Biochemist: The target is a bacterial lipoyl-binding domain-containing protein, with this sequence: MRHPITYEQTGGEGGDAAVAEWLVKVGDEVSQGQAVVEVDVDKVITEIAAPETGLLVQIDIEVDEPVLPGQVLGYIESEN

The starting antibody Fv, numbered sequentially along each chain, is: VH: EVKLVESGGGLVKPGGSLKLSCAASGFTFDKYWMSWVRQSPEKRLEWVAEVRPNPGLTYYPDTVTGRFTISRDNAKNILYLEMSSLRSEDTAMYYCTRFVVRQSKNTAEAYWGQGTLVTVSA VL: DILLTQSPASLSASVGETVTITCRASENVENFLAWYQQKQGKSPQLLVYNAANLAEGVPSRFSGSGSDTQFSLKINTLQPEDFGTYYCQHFAGKLWTFGGGTKLEIK

Here is the predicted structure of the unmutated complex.
């Protein structure tokens, strides 16, 4: 089952966000709660965690690409 | 070690133009936001420009919008500030800065150069 | 636009004293507030970020506190090297705002 990795930043009014770094690559196993991507919001870098245990199967937003609130950054596929 | 060295300041008449440079070394320049902050003779600090690492979008306060342009050369690791239509109130020490807060790592980094003095006087 | 009001504008103290400097924000800035120290002839140096976190290498006699609109920097047991000017800064979002500064002088 595919689970979206979503940018849910709601603080910082009008701040611009971009992917700073993917901490894992497509094909890597990840655990629920594991940091998988860093997002830079006006020089404040935060981590987004895997929503589920599984494999990172897709990256939709690459390093340095802008990110909007609610945007899907990639997908994790769980065994069930 | 992180190093920021500003240059290009000097004495300029009102209405004039000046271009500042900041040579950066000791870090992956193209991964960081870069900013200019100025300090007036009265010691007040004011942010005046910043630029994203990539794609390099720029931001300014109203006090300088339309007169100042920040840019960067990621191949040479140089940050620029082009200033035009200069006024006496633009007289200040101009600092090149790199600032980041890493929330999950509970760290912050703030680096400032030594500054370059701009004097706008008739 | 966020305004930061520092108090006092200047302060005289002796080595060994404890001082507190305040910063008030015109809007809720959560904990996105930093403190800088500037010594005569030098560029500002980061002391505190996120209201209460000490930057790397900053002595433990410095402490920050507060949230939302009211913030303080406390310096315990002043040392000779602590004299200078202190600034608060709001750093989240597109706009950066600095306080007007507090000059800390030797008595």
């Amino acid at each position: 089952m595919r689970h979206p990795i979503t940018y849910e930043q709601t603080g910082g009014e009008g701040g611009d966000a971009a992917v700073a770094e993917w901490l894992v690559k497509v094909g890597d196993e990840v655990s629920q709660g594991q940091a998988v991507v860093e997002v830079d919001v006006d020089k404040v870098i935060t981590e987004i965690a895997a929503p589920e245990t599984g494999l990172l199967v897709q990256i939709d937003i690459e390093v340095d690409e802008p990110v909007l609130p609610g945007q899907v950054l990639g997908y994790i596929e769980s065994e069930n | 070690e992180v190093k920021l060295v500003e240059s290009g300041g000097g004495l300029v008449k009102p209405g004039g133009s000046l271009k500042l440079s900041c040579a950066a070394s000791g870090f992956t320049f193209d991964k960081y936001w870069m900013s200019w902050v100025r300090q007036s003779p009265e010691k007040r600090l004011e942010w005046v420009a910043e630029v994203r690492p990539n794609p390099g979008l720029t931001y300014y306060p109203d006090t300088v919008t339309g007169r100042f342009t920040i840019s960067r050369d990621n191949a040479k690791n140089i940050l620029y500030l082009e200033m035009s239509s200069l006024r006496s109130e633009d007289t200040a020490m101009y600092y090149c800065t790199r600032f980041v807060v890493r929330q999950s790592k509970n760290t912050a980094e703030a680096y400032w150069g030594q500054g370059t003095l701009v004097t706008v006087s008739a | 636009d966020i305004l930061l009001t520092q108090s006092p504008a200047s302060l005289s103290a002796s080595v060994g004293e404890t001082v507190t400097i305040t910063c008030r924000a015109s809007e809720n800035v959560e904990n996105f507030l930093a403190w800088y120290q500037q010594k005569q002839g030098k560029s500002p140096q980061l002391l505190v970020y996120n209201a209460a976190n000490l930057a790397e290498g900053v002595p433990s006699r410095f402490s920050g506190s507060g949230s939302d609109t009211q913030f303080s920097l406390k310096i315990n047991t002043l040392q000779p090297e602590d004299f200078g000017t202190y600034y608060c800064q709001h750093f989240a979002g597109k706009l950066w705002t600095f306080g007007g500064g507090t000059k800390l002088e030797i008595k």

Structural biologist: Every structure and binding outcome here is a computational prediction rather than a measurement.

Biochemist: What does heavy-chain N54Y do in CDR-H2?

Structural biologist: Predicted affinity is essentially unchanged. Asn54 hydrogen-bonds to the target's Asp64, whereas tyrosine only packs against Asp64 and Glu65. Farther away, CDR-H3 gains some packing but loses a hydrogen bond and a salt bridge. These changes may cancel out, and the starting design remains the baseline.

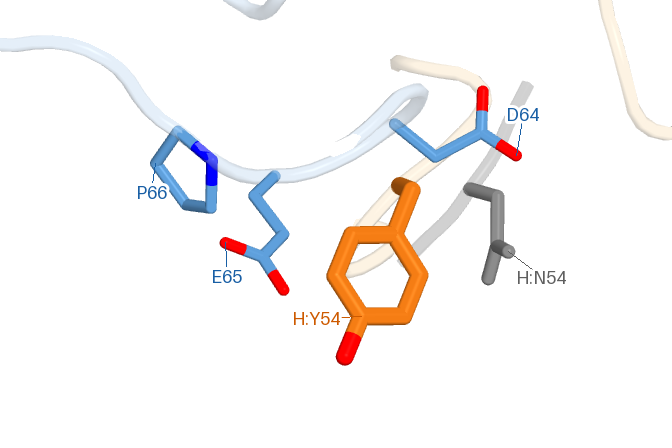
Heavy-chain N54Y near target Asp64, Glu65 and Pro66, with the old side chain gray, the new one orange and target residues blue. In every panel, a dashed line is a polar contact in that particular model; the description keeps to bonds found in a majority of the models.

Biochemist: And heavy-chain V100D, in CDR-H3?

Structural biologist: It is predicted to impair binding. Val100 rests against the target's Lys43 and Ile45, and with aspartate the antibody cannot be placed reliably. Burying a charge beside isoleucine is probably costly, even with a lysine nearby. Valine stays.

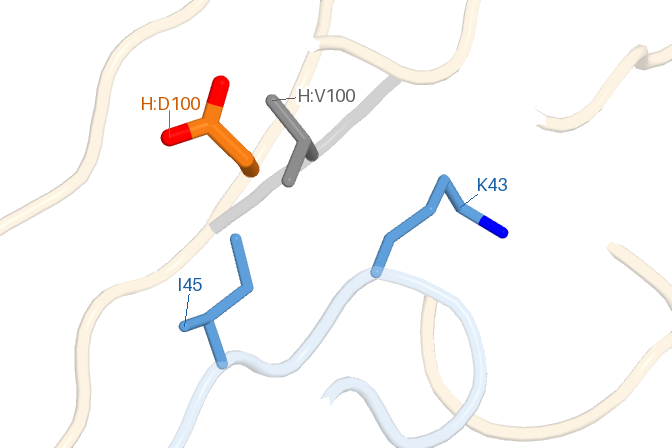
Heavy-chain V100D beside target Lys43 and Ile45.

Biochemist: What about heavy-chain F99W, next door?

Structural biologist: The modelled interaction is about as strong as before. Both rings lie against the target's Lys43, so the larger one seems to fit without adding anything. The baseline is unchanged.

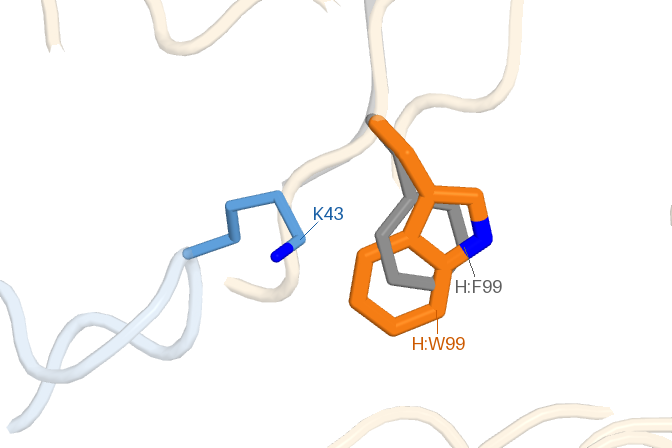
Heavy-chain F99W beside target Lys43.

Biochemist: And heavy-chain F99Y?

Structural biologist: Predicted affinity is higher, making this candidate the baseline. Tyrosine only grazes the target's Lys43, where phenylalanine packed against it. Light-chain Phe91 switches from target Val44 to Lys43, and heavy-chain Arg102 loses its packing on target Ile45. The lysine may be better seated, but the contacts offer no clear explanation.

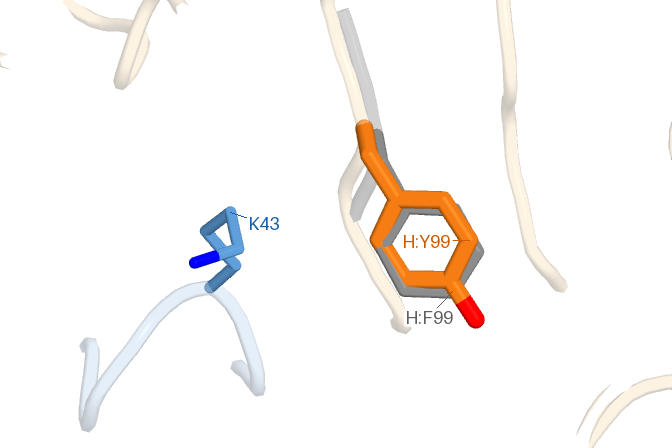
Heavy-chain F99Y beside target Lys43.

Biochemist: How do heavy-chain W33E and N54G fare with light-chain G93H and K94L?

Structural biologist: The modelled interaction gets much weaker, and no dependable binding arrangement emerges. In the baseline, Trp33 in CDR-H1 hydrogen-bonds to the target's Asp40 and covers Asp42 and Lys43. Asn54 touches target Asp64, while the two CDR-L3 residues make only glancing contacts. Glutamate among those aspartates could be repelled, but four simultaneous mutations leave the cause open. None is kept.

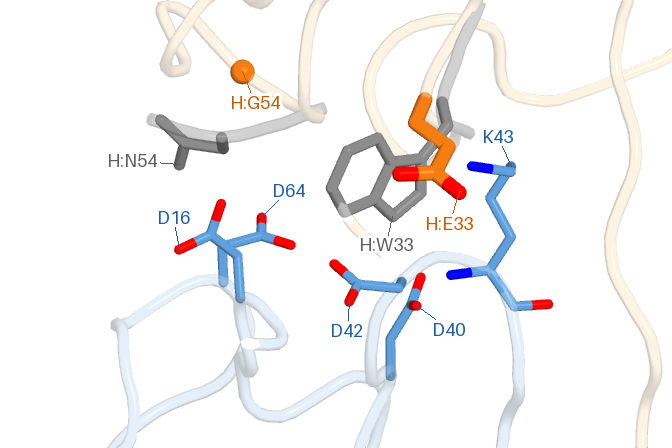
Heavy-chain W33E and N54G, overlaid on the baseline pose, near target Asp40, Asp42, Lys43 and Asp64.

Biochemist: What happens with heavy-chain W33Y alone?

Structural biologist: Predicted affinity is lower. Tyrosine still covers the target's Asp42 and Lys43, but the hydrogen bond to Asp40 disappears. Tryptophan appears to supply both a broad ring and a well-placed NH donor, so it stays.

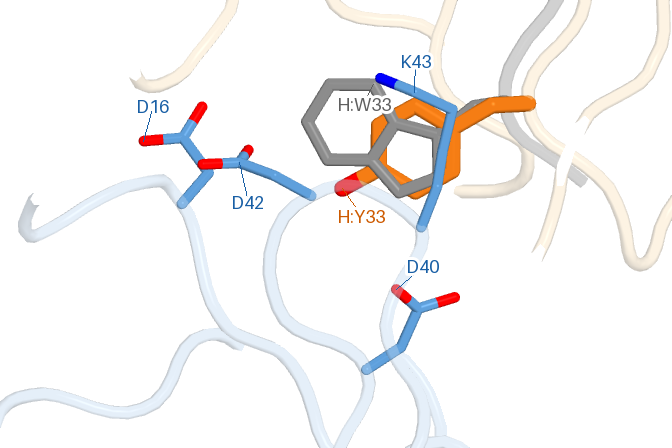
Heavy-chain W33Y near target Asp40, Asp42 and Lys43.

Biochemist: Back in CDR-H3, what about heavy-chain V101Y?

Structural biologist: This is predicted to improve binding, and it joins the baseline. Either residue hydrogen-bonds through its backbone to the backbone of target Lys43 and Ile45, and packs on Val44. Heavy-chain Gln103 loses its own contact with that valine. The larger ring may cover Val44 better while preserving the strand-like pairing, though no new contact confirms this.

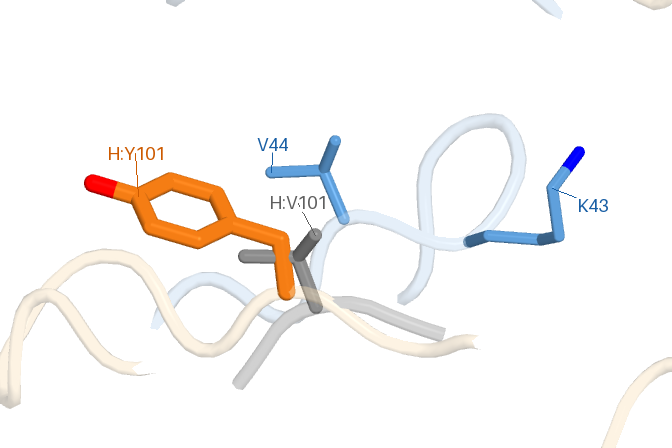
Heavy-chain V101Y beside target Lys43 and Val44.

Biochemist: Suppose we combine heavy-chain P55K, Y59R and R102T with light-chain F91P?

Structural biologist: Predicted affinity drops sharply, so the baseline stands. In CDR-H2, Arg59 replaces tyrosine's hydrogen bond to target Asp16 with salt bridges to Asp16 and Asp42, but also brings positive charge close to Lys43. Light-chain Pro91 hardly reaches that lysine, heavy-chain Glu50 and Tyr99 stop packing on it, and light-chain Lys94 loses its salt bridge to Asp16. Thr102 keeps contact with target Ile45, while Lys55 loses proline's faint touch on Asp64. Disruption around Lys43 plausibly outweighs the new salt bridges, though no single mutation can be blamed.

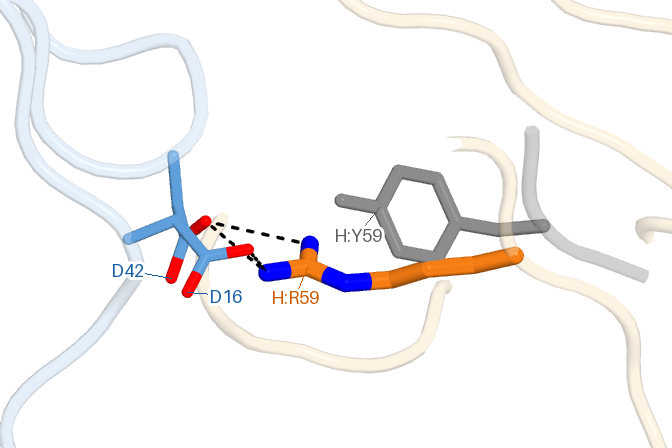
Heavy-chain Y59R near target Asp16 and Asp42.

Biochemist: How does heavy-chain V100Y compare with the baseline?

Structural biologist: The modelled interaction gets weaker. Valine now packs only on the target's Ile45, whereas tyrosine also reaches Lys43 and hydrogen-bonds to Asp40. However, heavy-chain Tyr99 loses its packing on Lys43, perhaps through crowding. Together with the aspartate result, this suggests a position suited to a compact, nonpolar side chain, and valine remains.

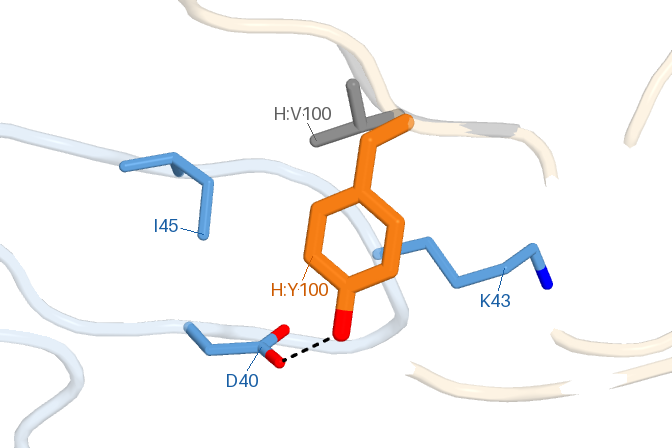
Heavy-chain V100Y near target Asp40, Lys43 and Ile45.

Biochemist: What about heavy-chain E50Q, in CDR-H2?

Structural biologist: It is predicted to impair binding severely. Glu50 packs against the target's Lys43 and forms a salt bridge with it, and with glutamine no credible pose is found. The two side chains are nearly the same shape, which points to the negative charge as the key feature. Glutamate is retained.

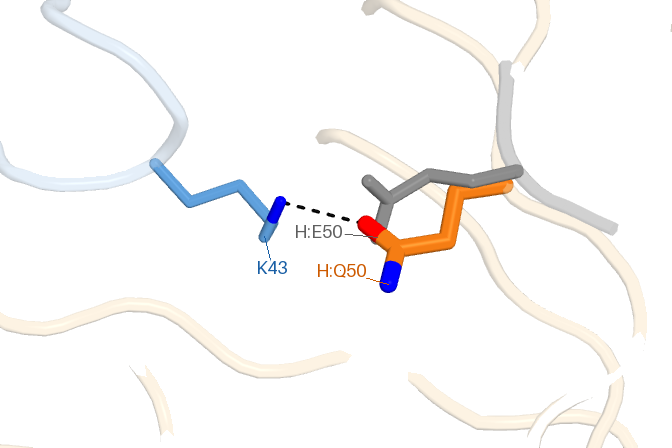
Heavy-chain E50Q beside target Lys43.

Biochemist: And heavy-chain R102F and S104G together with light-chain A55E and K94H?

Structural biologist: The modelled interaction gets stronger, and all four enter the baseline. Phe102 packs on the target's Ile45 as arginine did, possibly making a better hydrophobic match. Gly104 gives up serine's hydrogen bond and packing with target Glu47. Light-chain His94 still touches target Asp16 but lacks lysine's salt bridges to Asp16 and Asp42. Light-chain position 55, in CDR-L2, has no stable target contact either way. Those lost polar bonds seem dispensable here, but the gain cannot be assigned to one mutation.

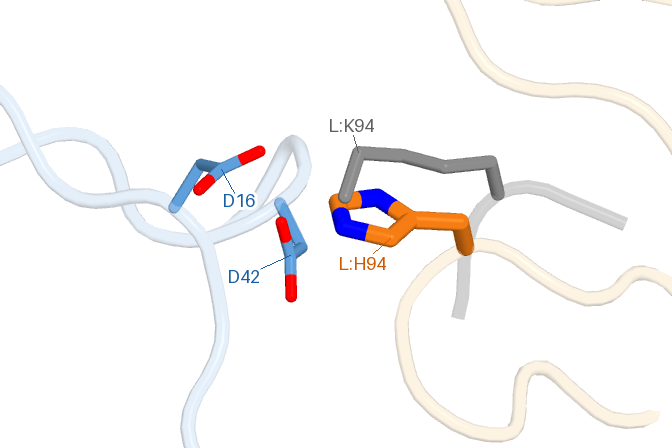
Light-chain K94H near target Asp16 and Asp42.

Biochemist: What comes of heavy-chain E50M, P53N and Y101A with light-chain G93K?

Structural biologist: Predicted affinity is far lower, with no trustworthy pose, and the baseline holds. Methionine cannot reproduce Glu50's salt bridge to target Lys43, and alanine removes the ring lying on target Val44. Pro53 and Gly93 only skim the target in the baseline. Losing the charge fits the E50Q result, although the other mutations may contribute.

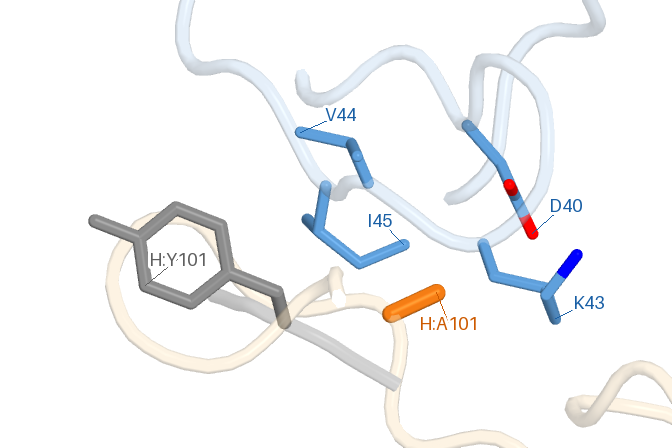
Heavy-chain Y101A, overlaid on the baseline pose, near target Lys43, Val44 and Ile45.

Biochemist: How about heavy-chain R52Y, N54Y and L57F with light-chain F91N?

Structural biologist: The modelled interaction gets far weaker, and the antibody's placement becomes uncertain, so these are set aside. Arg52 and Leu57 had only brushed the target around Asp16, while Asn54 hydrogen-bonded to Asp64 and Phe91 packed on Lys43. N54Y alone was neutral in the starting design. Three added rings might crowd CDR-H2, or losing Phe91 might expose the lysine, and this candidate cannot separate those possibilities.

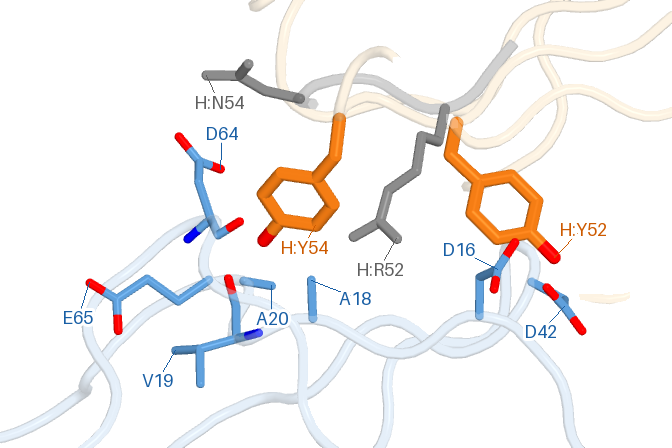
Heavy-chain R52Y and N54Y, overlaid on the baseline pose, near target Asp16, Ala18, Asp64 and Glu65.

Biochemist: What does heavy-chain Y59V do?

Structural biologist: It is predicted to impair binding. Tyrosine hydrogen-bonds to the target's Asp16, whereas valine makes no lasting contact, presumably because it is short and has no donor. Heavy-chain Glu50 also loses its packing on target Lys43, so the ring may help position it. Tyr59 stays.

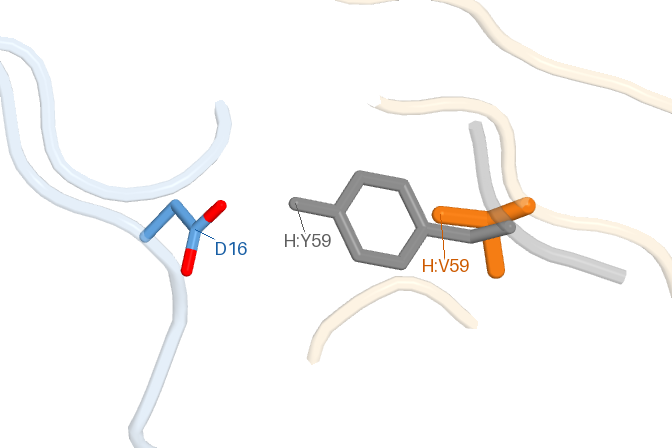
Heavy-chain Y59V near target Asp16.

Biochemist: And heavy-chain W33K, N54G and G56P with light-chain H94L?

Structural biologist: Predicted affinity falls steeply, and no convincing complex forms. The mutations remove Trp33's ring and its hydrogen bond to target Asp40, Asn54's bond to Asp64, and the histidine touching Asp16. Gly56 had no regular target contact, but proline could distort its loop. Losing tryptophan is a plausible cause given W33Y, though it is not isolated here. The baseline is unchanged.

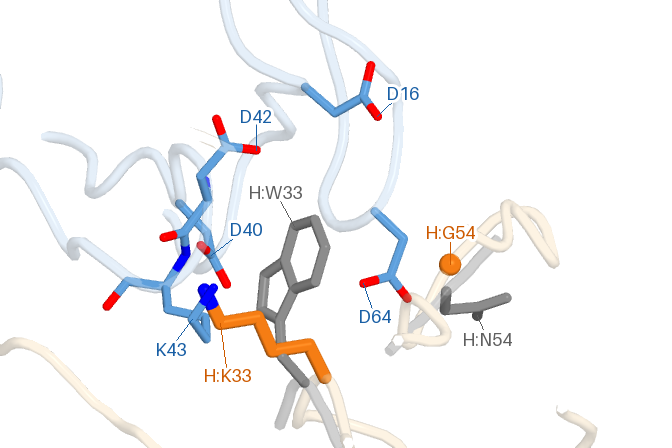
Heavy-chain W33K and N54G, overlaid on the baseline pose, near target Asp40, Asp42, Lys43 and Asp64.

Biochemist: Which design comes out best overall?

Structural biologist: The one carrying heavy-chain F99Y, V101Y, R102F and S104G with light-chain A55E and K94H. Its predicted affinity is much higher than the starting design's, although confidence in the modelled interface is only moderate.

Its sequence is: VH: EVKLVESGGGLVKPGGSLKLSCAASGFTFDKYWMSWVRQSPEKRLEWVAEVRPNPGLTYYPDTVTGRFTISRDNAKNILYLEMSSLRSEDTAMYYCTRYVYFQGKNTAEAYWGQGTLVTVSA VL: DILLTQSPASLSASVGETVTITCRASENVENFLAWYQQKQGKSPQLLVYNAANLEEGVPSRFSGSGSDTQFSLKINTLQPEDFGTYYCQHFAGHLWTFGGGTKLEIK

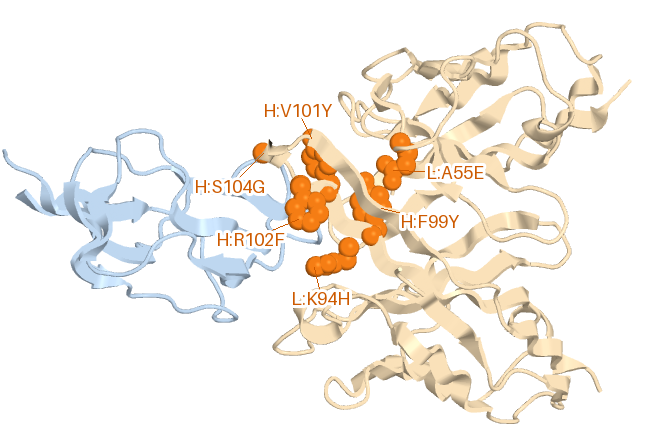
The final complex, with the target pale blue, the antibody pale orange and side chains that differ from the start as orange spheres.

Biochemist: So what does this target want from a binder?

Structural biologist: The predictions favor a site built around the target's Lys43, with a negative charge at heavy-chain position 50 and aromatic packing from heavy-chain Trp33 and light-chain Phe91 and Trp96. Trp33 also donates a hydrogen bond to target Asp40, as heavy-chain Tyr59 does to Asp16. The bond from heavy-chain Asn54 to target Asp64 looks more replaceable.

Along the target's Lys43 to Ile45, they favor backbone pairing through heavy-chain positions 101 and 103. Tyrosine is preferred at heavy-chain 99 and 101, and compact valine at 100. Phenylalanine at 102 suits the target's Ile45, though its benefit is seen only in combination.

The predictions argue against neutralizing heavy-chain Glu50, replacing Trp33 or Tyr59, or putting a charged or bulky residue at position 100. Extra salt bridges and hydrogen bonds do not guarantee higher predicted affinity, especially when the packing around the target's Lys43 is disturbed.